A binder for this site on cystatin-B from Acanthomorphata had to satisfy two kinds of chemistry at once. The target offered a loop of small residues whose exposed backbone needed hydrogen-bond partners, surrounded by nonpolar patches and a methionine-rich N-terminal tail that needed shielding from water.

The target sequence was: MANSEMMCGGFGGHKPANEEVQQLCDKVKASVENEKNTTYEVFRAVTYRSQVVAGTNFDIKVHVGGEDHIEIRVFRPLPCHNKEVELTAVDGQKVSSKPILGVPELPQLLLE

The starting design, a 77-residue minibinder, was: SMYKTEKELYEALKNGKVKVLKDHDEDYGDYYAIAIYDENPPDMPWGAGYIYAKEAKGMSEDEIIKELVKRALKNLN

Folding the sequences together gives this model.
Amino acid sequence: MANSEMMCGGFGGHKPANEEVQQLCDKVKASVENEKNTTYEVFRAVTYRSQVVAGTNFDIKVHVGGEDHIEIRVFRPLPCHNKEVELTAVDGQKVSSKPILGVPELPQLLLE
Amino acid sequence: SMYKTEKELYEALKNGKVKVLKDHDEDYGDYYAIAIYDENPPDMPWGAGYIYAKEAKGMSEDEIIKELVKRALKNLN
């Protein structure tokens, strides 16, 4: 299988949110509010998972007040691409034309 | 995001600032990715490129790494 330089790891288990994850949430908050047709006074990241692709996908659990939480998926492009962070799903409903890995390269995707 | 040549990426692979990993996607299956850990918290690396395991069928580990380095350079530049 792997040579000594190929390491395991990837989209790991959920971890406590940090300041950078909260910044991702803040950047997509308006998009989330538009998808939910509401406004949030509380929008606080609690936990997250990351997935490395060409850029990074994040699944984030967000506290939105009381005992209510939502799940969002955010794509963070490579910084050299100078593109904005993109909301790609809310509570499992995809909100972007880009798939999770960004490419419909598999033949079965073309049959859809 | 600061890698401009294959030499720089291979040096970074040797010193662990860049890593190749295998992961699984619920929709697209197994894939290999190349990740940059420079200046980021350990839990938030930058993904610089990937290749699906189906695309890599028949490729050696060295061939997969070489292809990922090529893809990473294209994505970073």

All structures and binding changes came from a model's assessment of each variant and were not measured.

In the starting complex, binder Gly47, Ala48 and Gly49, on the third strand, made backbone hydrogen bonds to the target loop at Val53 and Gly55. Binder Met44 and Trp46 covered nearby nonpolar surfaces, while the first strand lay beside the target's tail. Each trial was built on the running best, initially this design, and compared with it.

In trial 1, the binder was given tyrosine 28 to lysine and was predicted to bind about as well as before. The tyrosine, on the second strand, had rested against target Leu101 and Leu106, whereas lysine found no lasting partner. The salt bridge from binder Asp27 to target Lys94 also disappeared, and contacts along the tail shifted, with binder Val20 gaining a backbone hydrogen bond to target Met6. Either the ring contributed little or the gains offset its loss. The substitution was not kept.

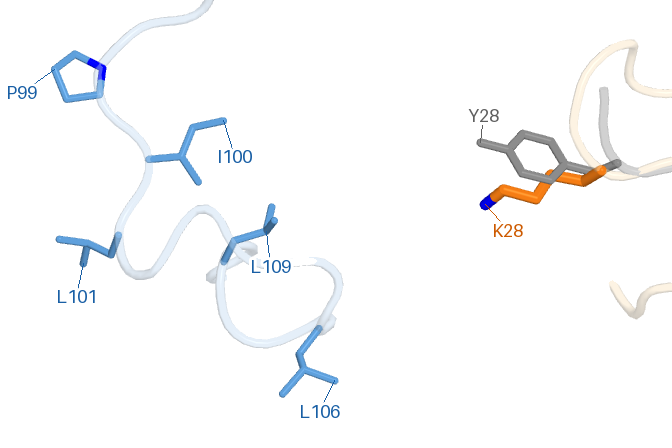
Tyrosine 28 to lysine is shown near target Ile100, Leu101 and Leu106, with the old side chain gray, the new one orange and target residues blue. Only one of the repeated predictions is pictured each time, with dashes for its possible hydrogen bonds; only those that persist from model to model count as bonds in the text.

Trial 2, valine 20 to threonine, seemed neutral for predicted binding. Threonine has nearly the same branched shape as valine, with a hydroxyl replacing one methyl group, and both residues touched target Met6 from the first strand. The starting design remained the running best.

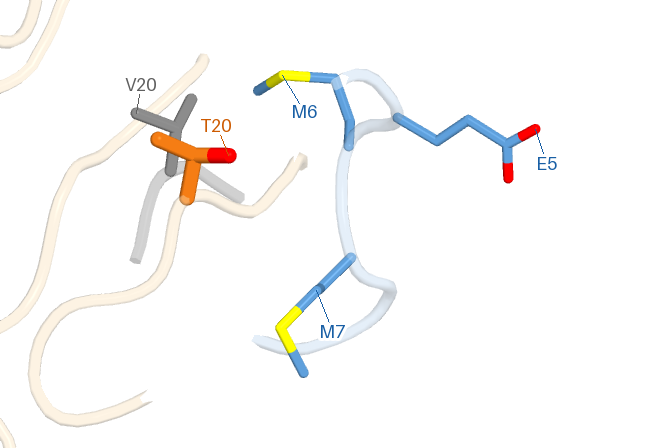
Valine 20 to threonine is shown beside target Glu5, Met6 and Met7.

In trial 3, aspartate 25 to glutamate together with alanine 33 to tyrosine strongly disfavored predicted binding. Binder Asp25, on the first strand, had hydrogen-bonded to target Gln51, and Ala33, on the second, had sat against target Val52. The variant could not be placed reliably, so its contacts were unknown. A tyrosine ring may have been too large for a space occupied by a methyl group, although the longer acid could also have disturbed the hydrogen bond. Both were dropped.

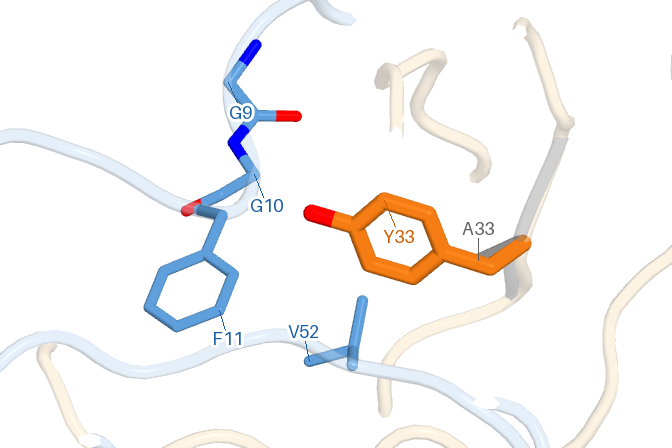
Alanine 33 to tyrosine is overlaid on the earlier design's pose, near target Gly9, Gly10, Phe11 and Val52.

With leucine 21 to proline and tyrosine 32 to asparagine in trial 4, the binder's modelled hold loosened greatly. Leu21 on its first strand had touched target Val52, and Tyr32 on its second had touched target Met6. No dependable complex emerged afterward. Proline lacks the backbone NH used in strand pairing, and asparagine offers far less nonpolar surface than tyrosine, so either could have been responsible. Neither was retained.

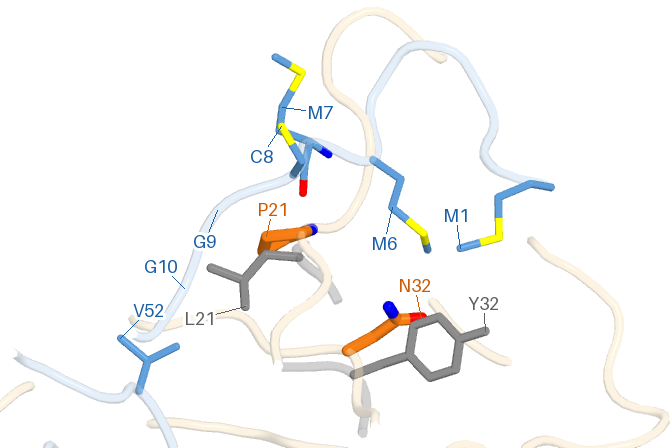
Leucine 21 to proline and tyrosine 32 to asparagine are overlaid on the earlier design's pose, near target Met6, Met7 and Val52.

Given glutamate 55 to arginine in trial 5, the binder was expected to bind much as it had. This loop position had no regular partner on the target, and arginine reached target Glu112 at the C-terminus. Despite the opposite charges, a contact with an exposed chain end was probably worth little. The running best stayed unchanged.

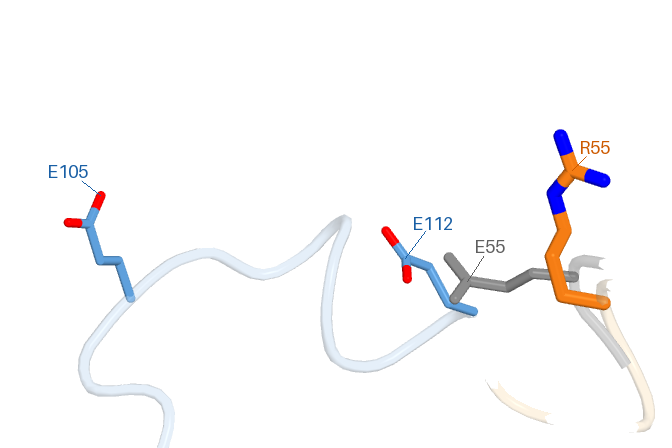
Glutamate 55 to arginine is shown with target Glu105 and Glu112.

Trial 6, tryptophan 46 to alanine with asparagine 75 to glutamate, appeared to hurt predicted binding severely. Binder Trp46, on the third strand, had spread across target Arg76, Pro77, Leu78 and Pro79, while the backbone of binder Asn75, in the second helix, had hydrogen-bonded to target His81. The variant had no trustworthy placement and was discarded. Losing the broad indole surface was a plausible cause, but its effect could not be separated from that of the new charge.

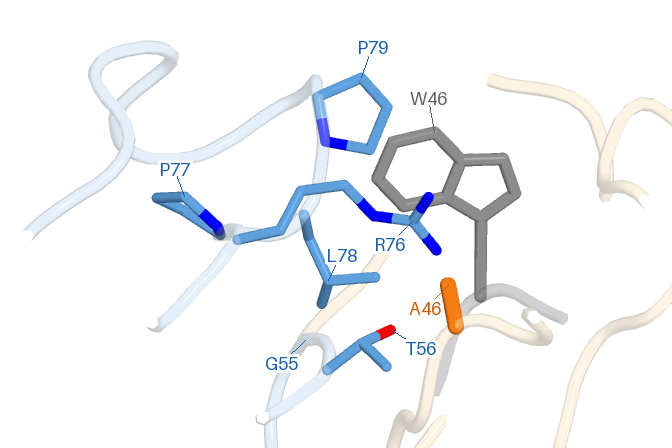
Tryptophan 46 to alanine is shown against target Arg76, Pro77, Leu78 and Pro79.

In trial 7, alanine 35 to arginine on the binder's second strand heavily disfavored computed binding. The alanine had lain against target Val52, and with arginine the model found no convincing arrangement of the two proteins. A long, charged side chain probably could neither fit nor stay hydrated beside that valine. Alanine was retained.

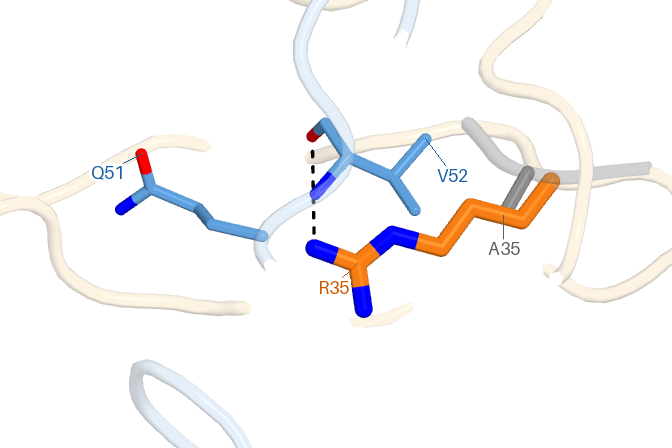
Alanine 35 to arginine is shown beside target Gln51 and Val52.

With tyrosine 52 to leucine and asparagine 75 to leucine in trial 8, the predicted hold on the target tightened. Binder Leu75 preserved the backbone hydrogen bond to target His81 and added packing against Ala54, Leu78 and His81. On the third strand, binder Leu52 only grazed target Leu101, where tyrosine had covered both Leu101 and Leu106. The contacts suggested that nonpolar burial at position 75 supplied the gain, though neither substitution was tested alone. Both entered the running best.

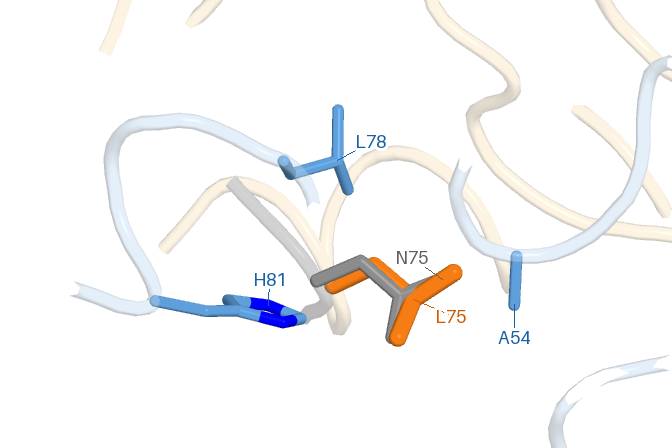
Asparagine 75 to leucine is shown among target Ala54, Leu78 and His81.

When given glycine 47 to asparagine in trial 9, the binder was predicted to bind far worse. Its Gly47 had made backbone hydrogen bonds with target Gly55 and Thr56, bringing the third strand very close to the loop. The variant lacked a reliable binding position, perhaps because this close approach left no room for a side chain. It was set aside.

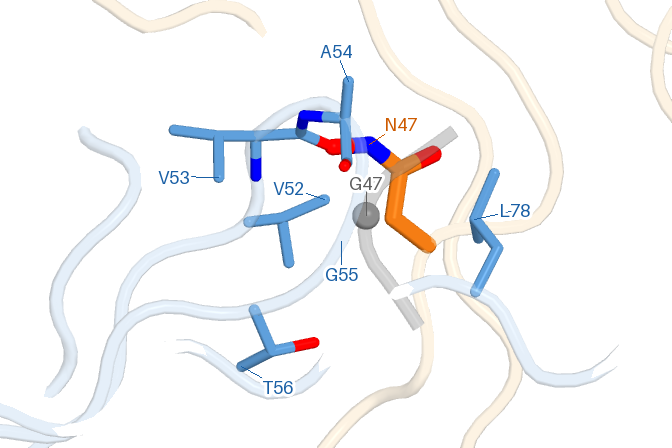
Glycine 47 to asparagine is shown near target Val53, Ala54, Gly55 and Thr56.

Trial 10, glycine 47 to threonine, seemed very damaging to predicted binding. Threonine usually suits a strand, yet no credible complex replaced the one in which glycine bonded to target Gly55 and Thr56. Crowding probably outweighed any preference for strand geometry, and glycine stayed.

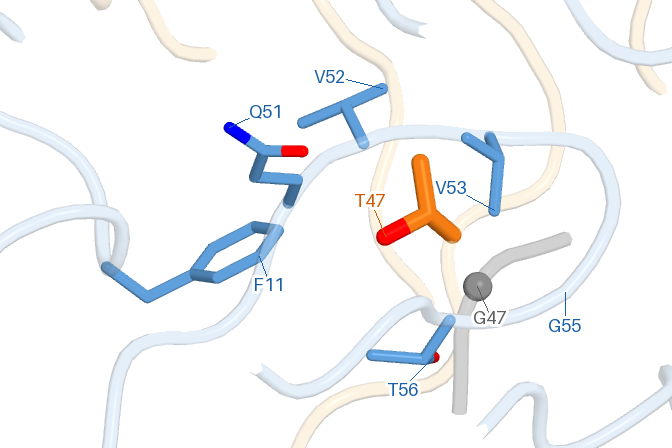
Glycine 47 to threonine is shown near target Val52, Val53, Gly55 and Thr56.

In trial 11, glycine 47 to alanine sharply disfavored modelled binding. A single added methyl group was enough to leave the docking uncertain, so the substitution was rejected. Together with asparagine and threonine, this suggested that pairing with target Gly55 and Thr56 depended on the absence of a side chain, or on backbone angles most accessible to glycine.

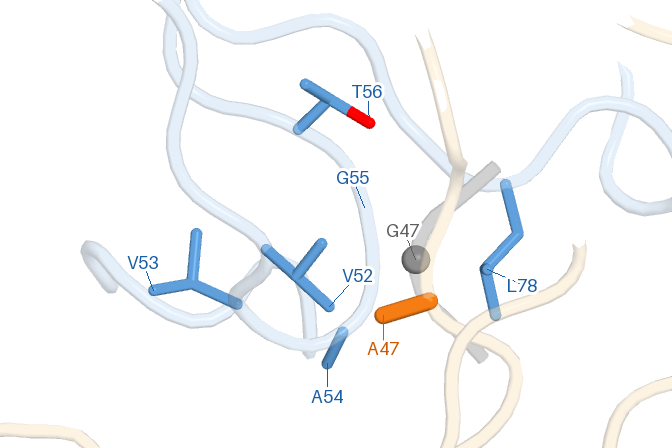
Glycine 47 to alanine is shown near target Ala54, Gly55, Thr56 and Leu78.

With valine 20 to threonine in trial 12, now on the design carrying Leu52 and Leu75, the computed hold tightened. In this background the valine had only brushed target Met6 and Met7, whereas threonine settled against Met6. Elsewhere, binder Met2 gained contact with target Pro79. These changes did not fully explain why a substitution that was neutral in trial 2 now helped, but its value evidently depended on the rest of the design. Thr20 was carried forward.

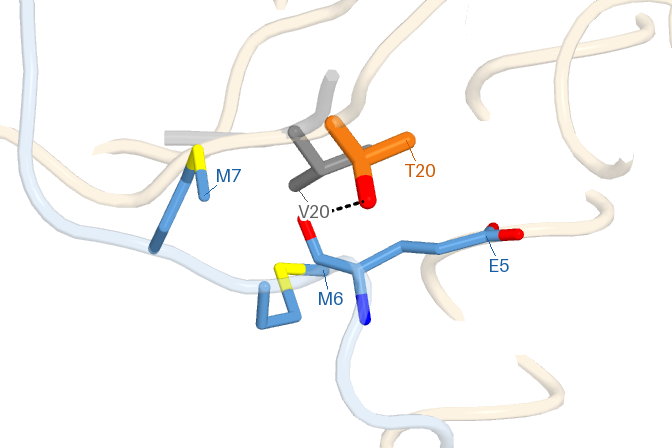
Valine 20 to threonine is shown with target Glu5, Met6 and Met7.

Given leucine 21 to alanine and alanine 35 to glycine in trial 13, the binder was predicted to bind better. Its Leu21 had touched target Met7 and Val52, while Ala21 met Met7, Gly10 and Phe11. Binder Gly35 only skimmed target Phe11 and Val52, giving up alanine's firmer contact with the valine, and binder Ala33 gained contact with Phe11. The smaller residues may have made room for the target's tail to lie against the sheet, though their separate effects were unknown.

The adjustment spread further. Binder Tyr31 exchanged a hydrogen bond to the backbone of target Val52 for contact with Val53, and binder Asp43 gained a salt bridge to target Lys15 while losing contacts with Tyr48 and Ser50. Both substitutions joined the running best.

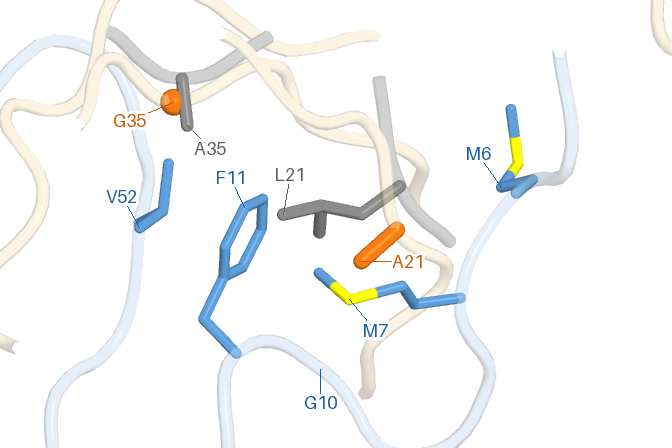
Leucine 21 to alanine and alanine 35 to glycine are shown with target Met7, Gly10, Phe11 and Val52.

Trial 14, alanine 21 to valine with methionine 44 to isoleucine, appeared to weaken predicted binding greatly. Binder Val21 made only glancing contact with target Met6, Met7 and Gly9. Binder Lys22 lost its backbone hydrogen bond to target Gly10, Asp23 its salt bridge to target Arg49, and Ala33 its contact with target Phe11, as though the branched valine had displaced the tail.

In the loop before the third strand, binder Ile44 still touched target Glu20, Tyr48 and Phe58, but lacked methionine's contact with Val21 and backbone hydrogen bond to Arg76. New interactions, including a salt bridge from binder Asp25 to target Arg73, did not compensate. Either substitution could have caused the decline, and neither was kept.

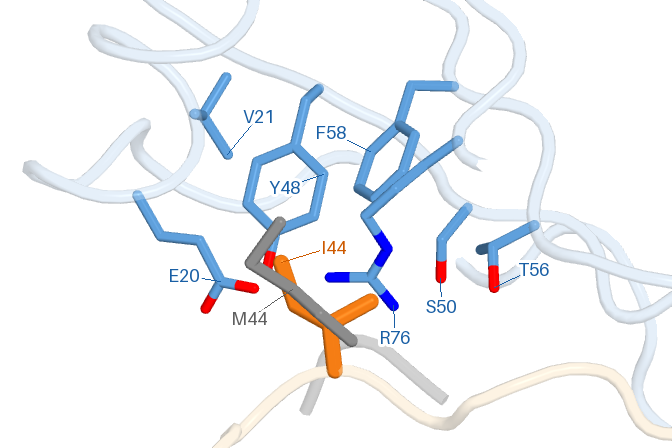
Methionine 44 to isoleucine is shown among target Glu20, Val21, Tyr48, Phe58 and Arg76.

In trial 15, tyrosine 50 to phenylalanine on the third strand had an essentially neutral influence on predicted binding. Both rings lay against target Val53, Ala54 and Leu101, and phenylalanine also reached Val103. The hydroxyl therefore seemed dispensable on this nonpolar patch. The running best kept its tyrosine.

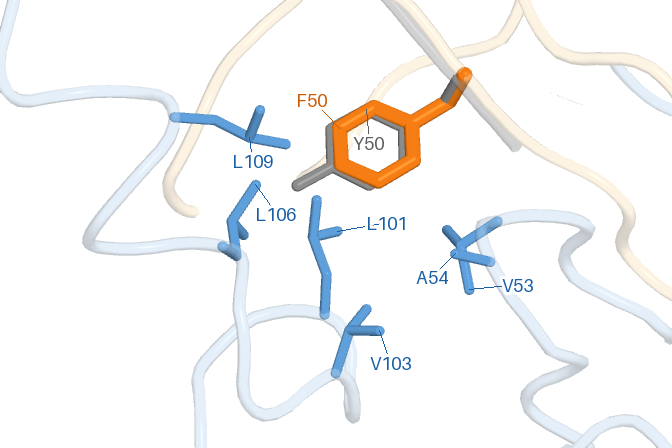
Tyrosine 50 to phenylalanine is shown against target Val53, Ala54, Leu101 and Val103.

With leucine 13 to aspartate and tyrosine 28 to proline in trial 16, the modelled hold loosened drastically, leaving no well-defined complex. Binder Leu13, in the first helix, had made no consistent target contact, so a charge there may have disturbed the binder's own core. Proline removed the ring that had touched target Ile100 and Leu101. Since lysine had been tolerated at position 28 in an earlier background, any harm from proline more likely came from distorting the strand. The pair was discarded.

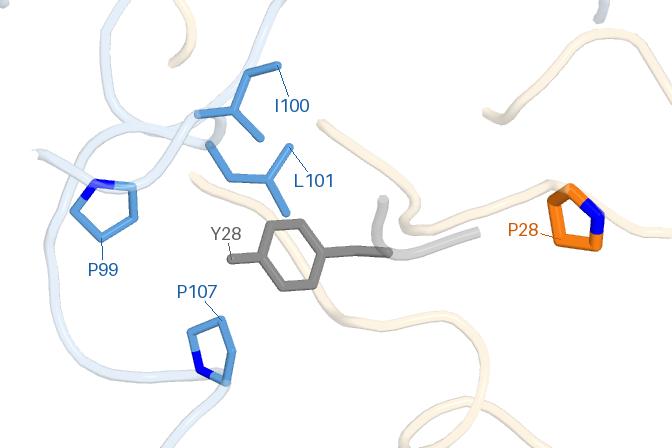
Tyrosine 28 to proline is overlaid on the earlier design's pose, near target Pro99, Ile100, Leu101 and Pro107.

The best design overall came from trial 13 and was predicted to bind far better than the start, with a confidently modelled interface. It carried valine 20 to threonine, leucine 21 to alanine, alanine 35 to glycine, tyrosine 52 to leucine and asparagine 75 to leucine.

Its sequence was: SMYKTEKELYEALKNGKVKTAKDHDEDYGDYYAIGIYDENPPDMPWGAGYILAKEAKGMSEDEIIKELVKRALKLLN

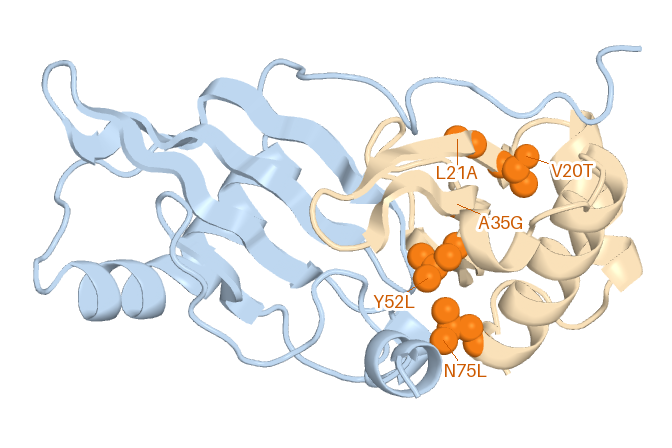
The whole final complex is shown with the target pale blue, the binder pale orange and the side chains that differ from the start as orange spheres.

The predictions favored a binder whose residues 47 to 49 paired closely with the backbone of the target's Val53 to Gly55 loop, with glycine at position 47. Around this center, the best design placed Met44 against target Val21, Tyr48 and Phe58, Trp46 across target Leu78 and Pro79, and Leu75 beside target Ala54 and His81. Support for these nonpolar side chains came from contacts and paired substitutions only. Binder position 50 accepted either tyrosine or phenylalanine.

Facing target Val52 and the tail, the predictions favored small binder residues, with alanine at 21 and 33 and glycine at 35, alongside threonine at 20 once Leu52 and Leu75 were present. They argued most directly against a side chain at 47 or arginine at 35. Less certainly, because the substitutions came in pairs, they also argued against added bulk at 21 or 33, branching at 44, proline in the strands and a charge at 13.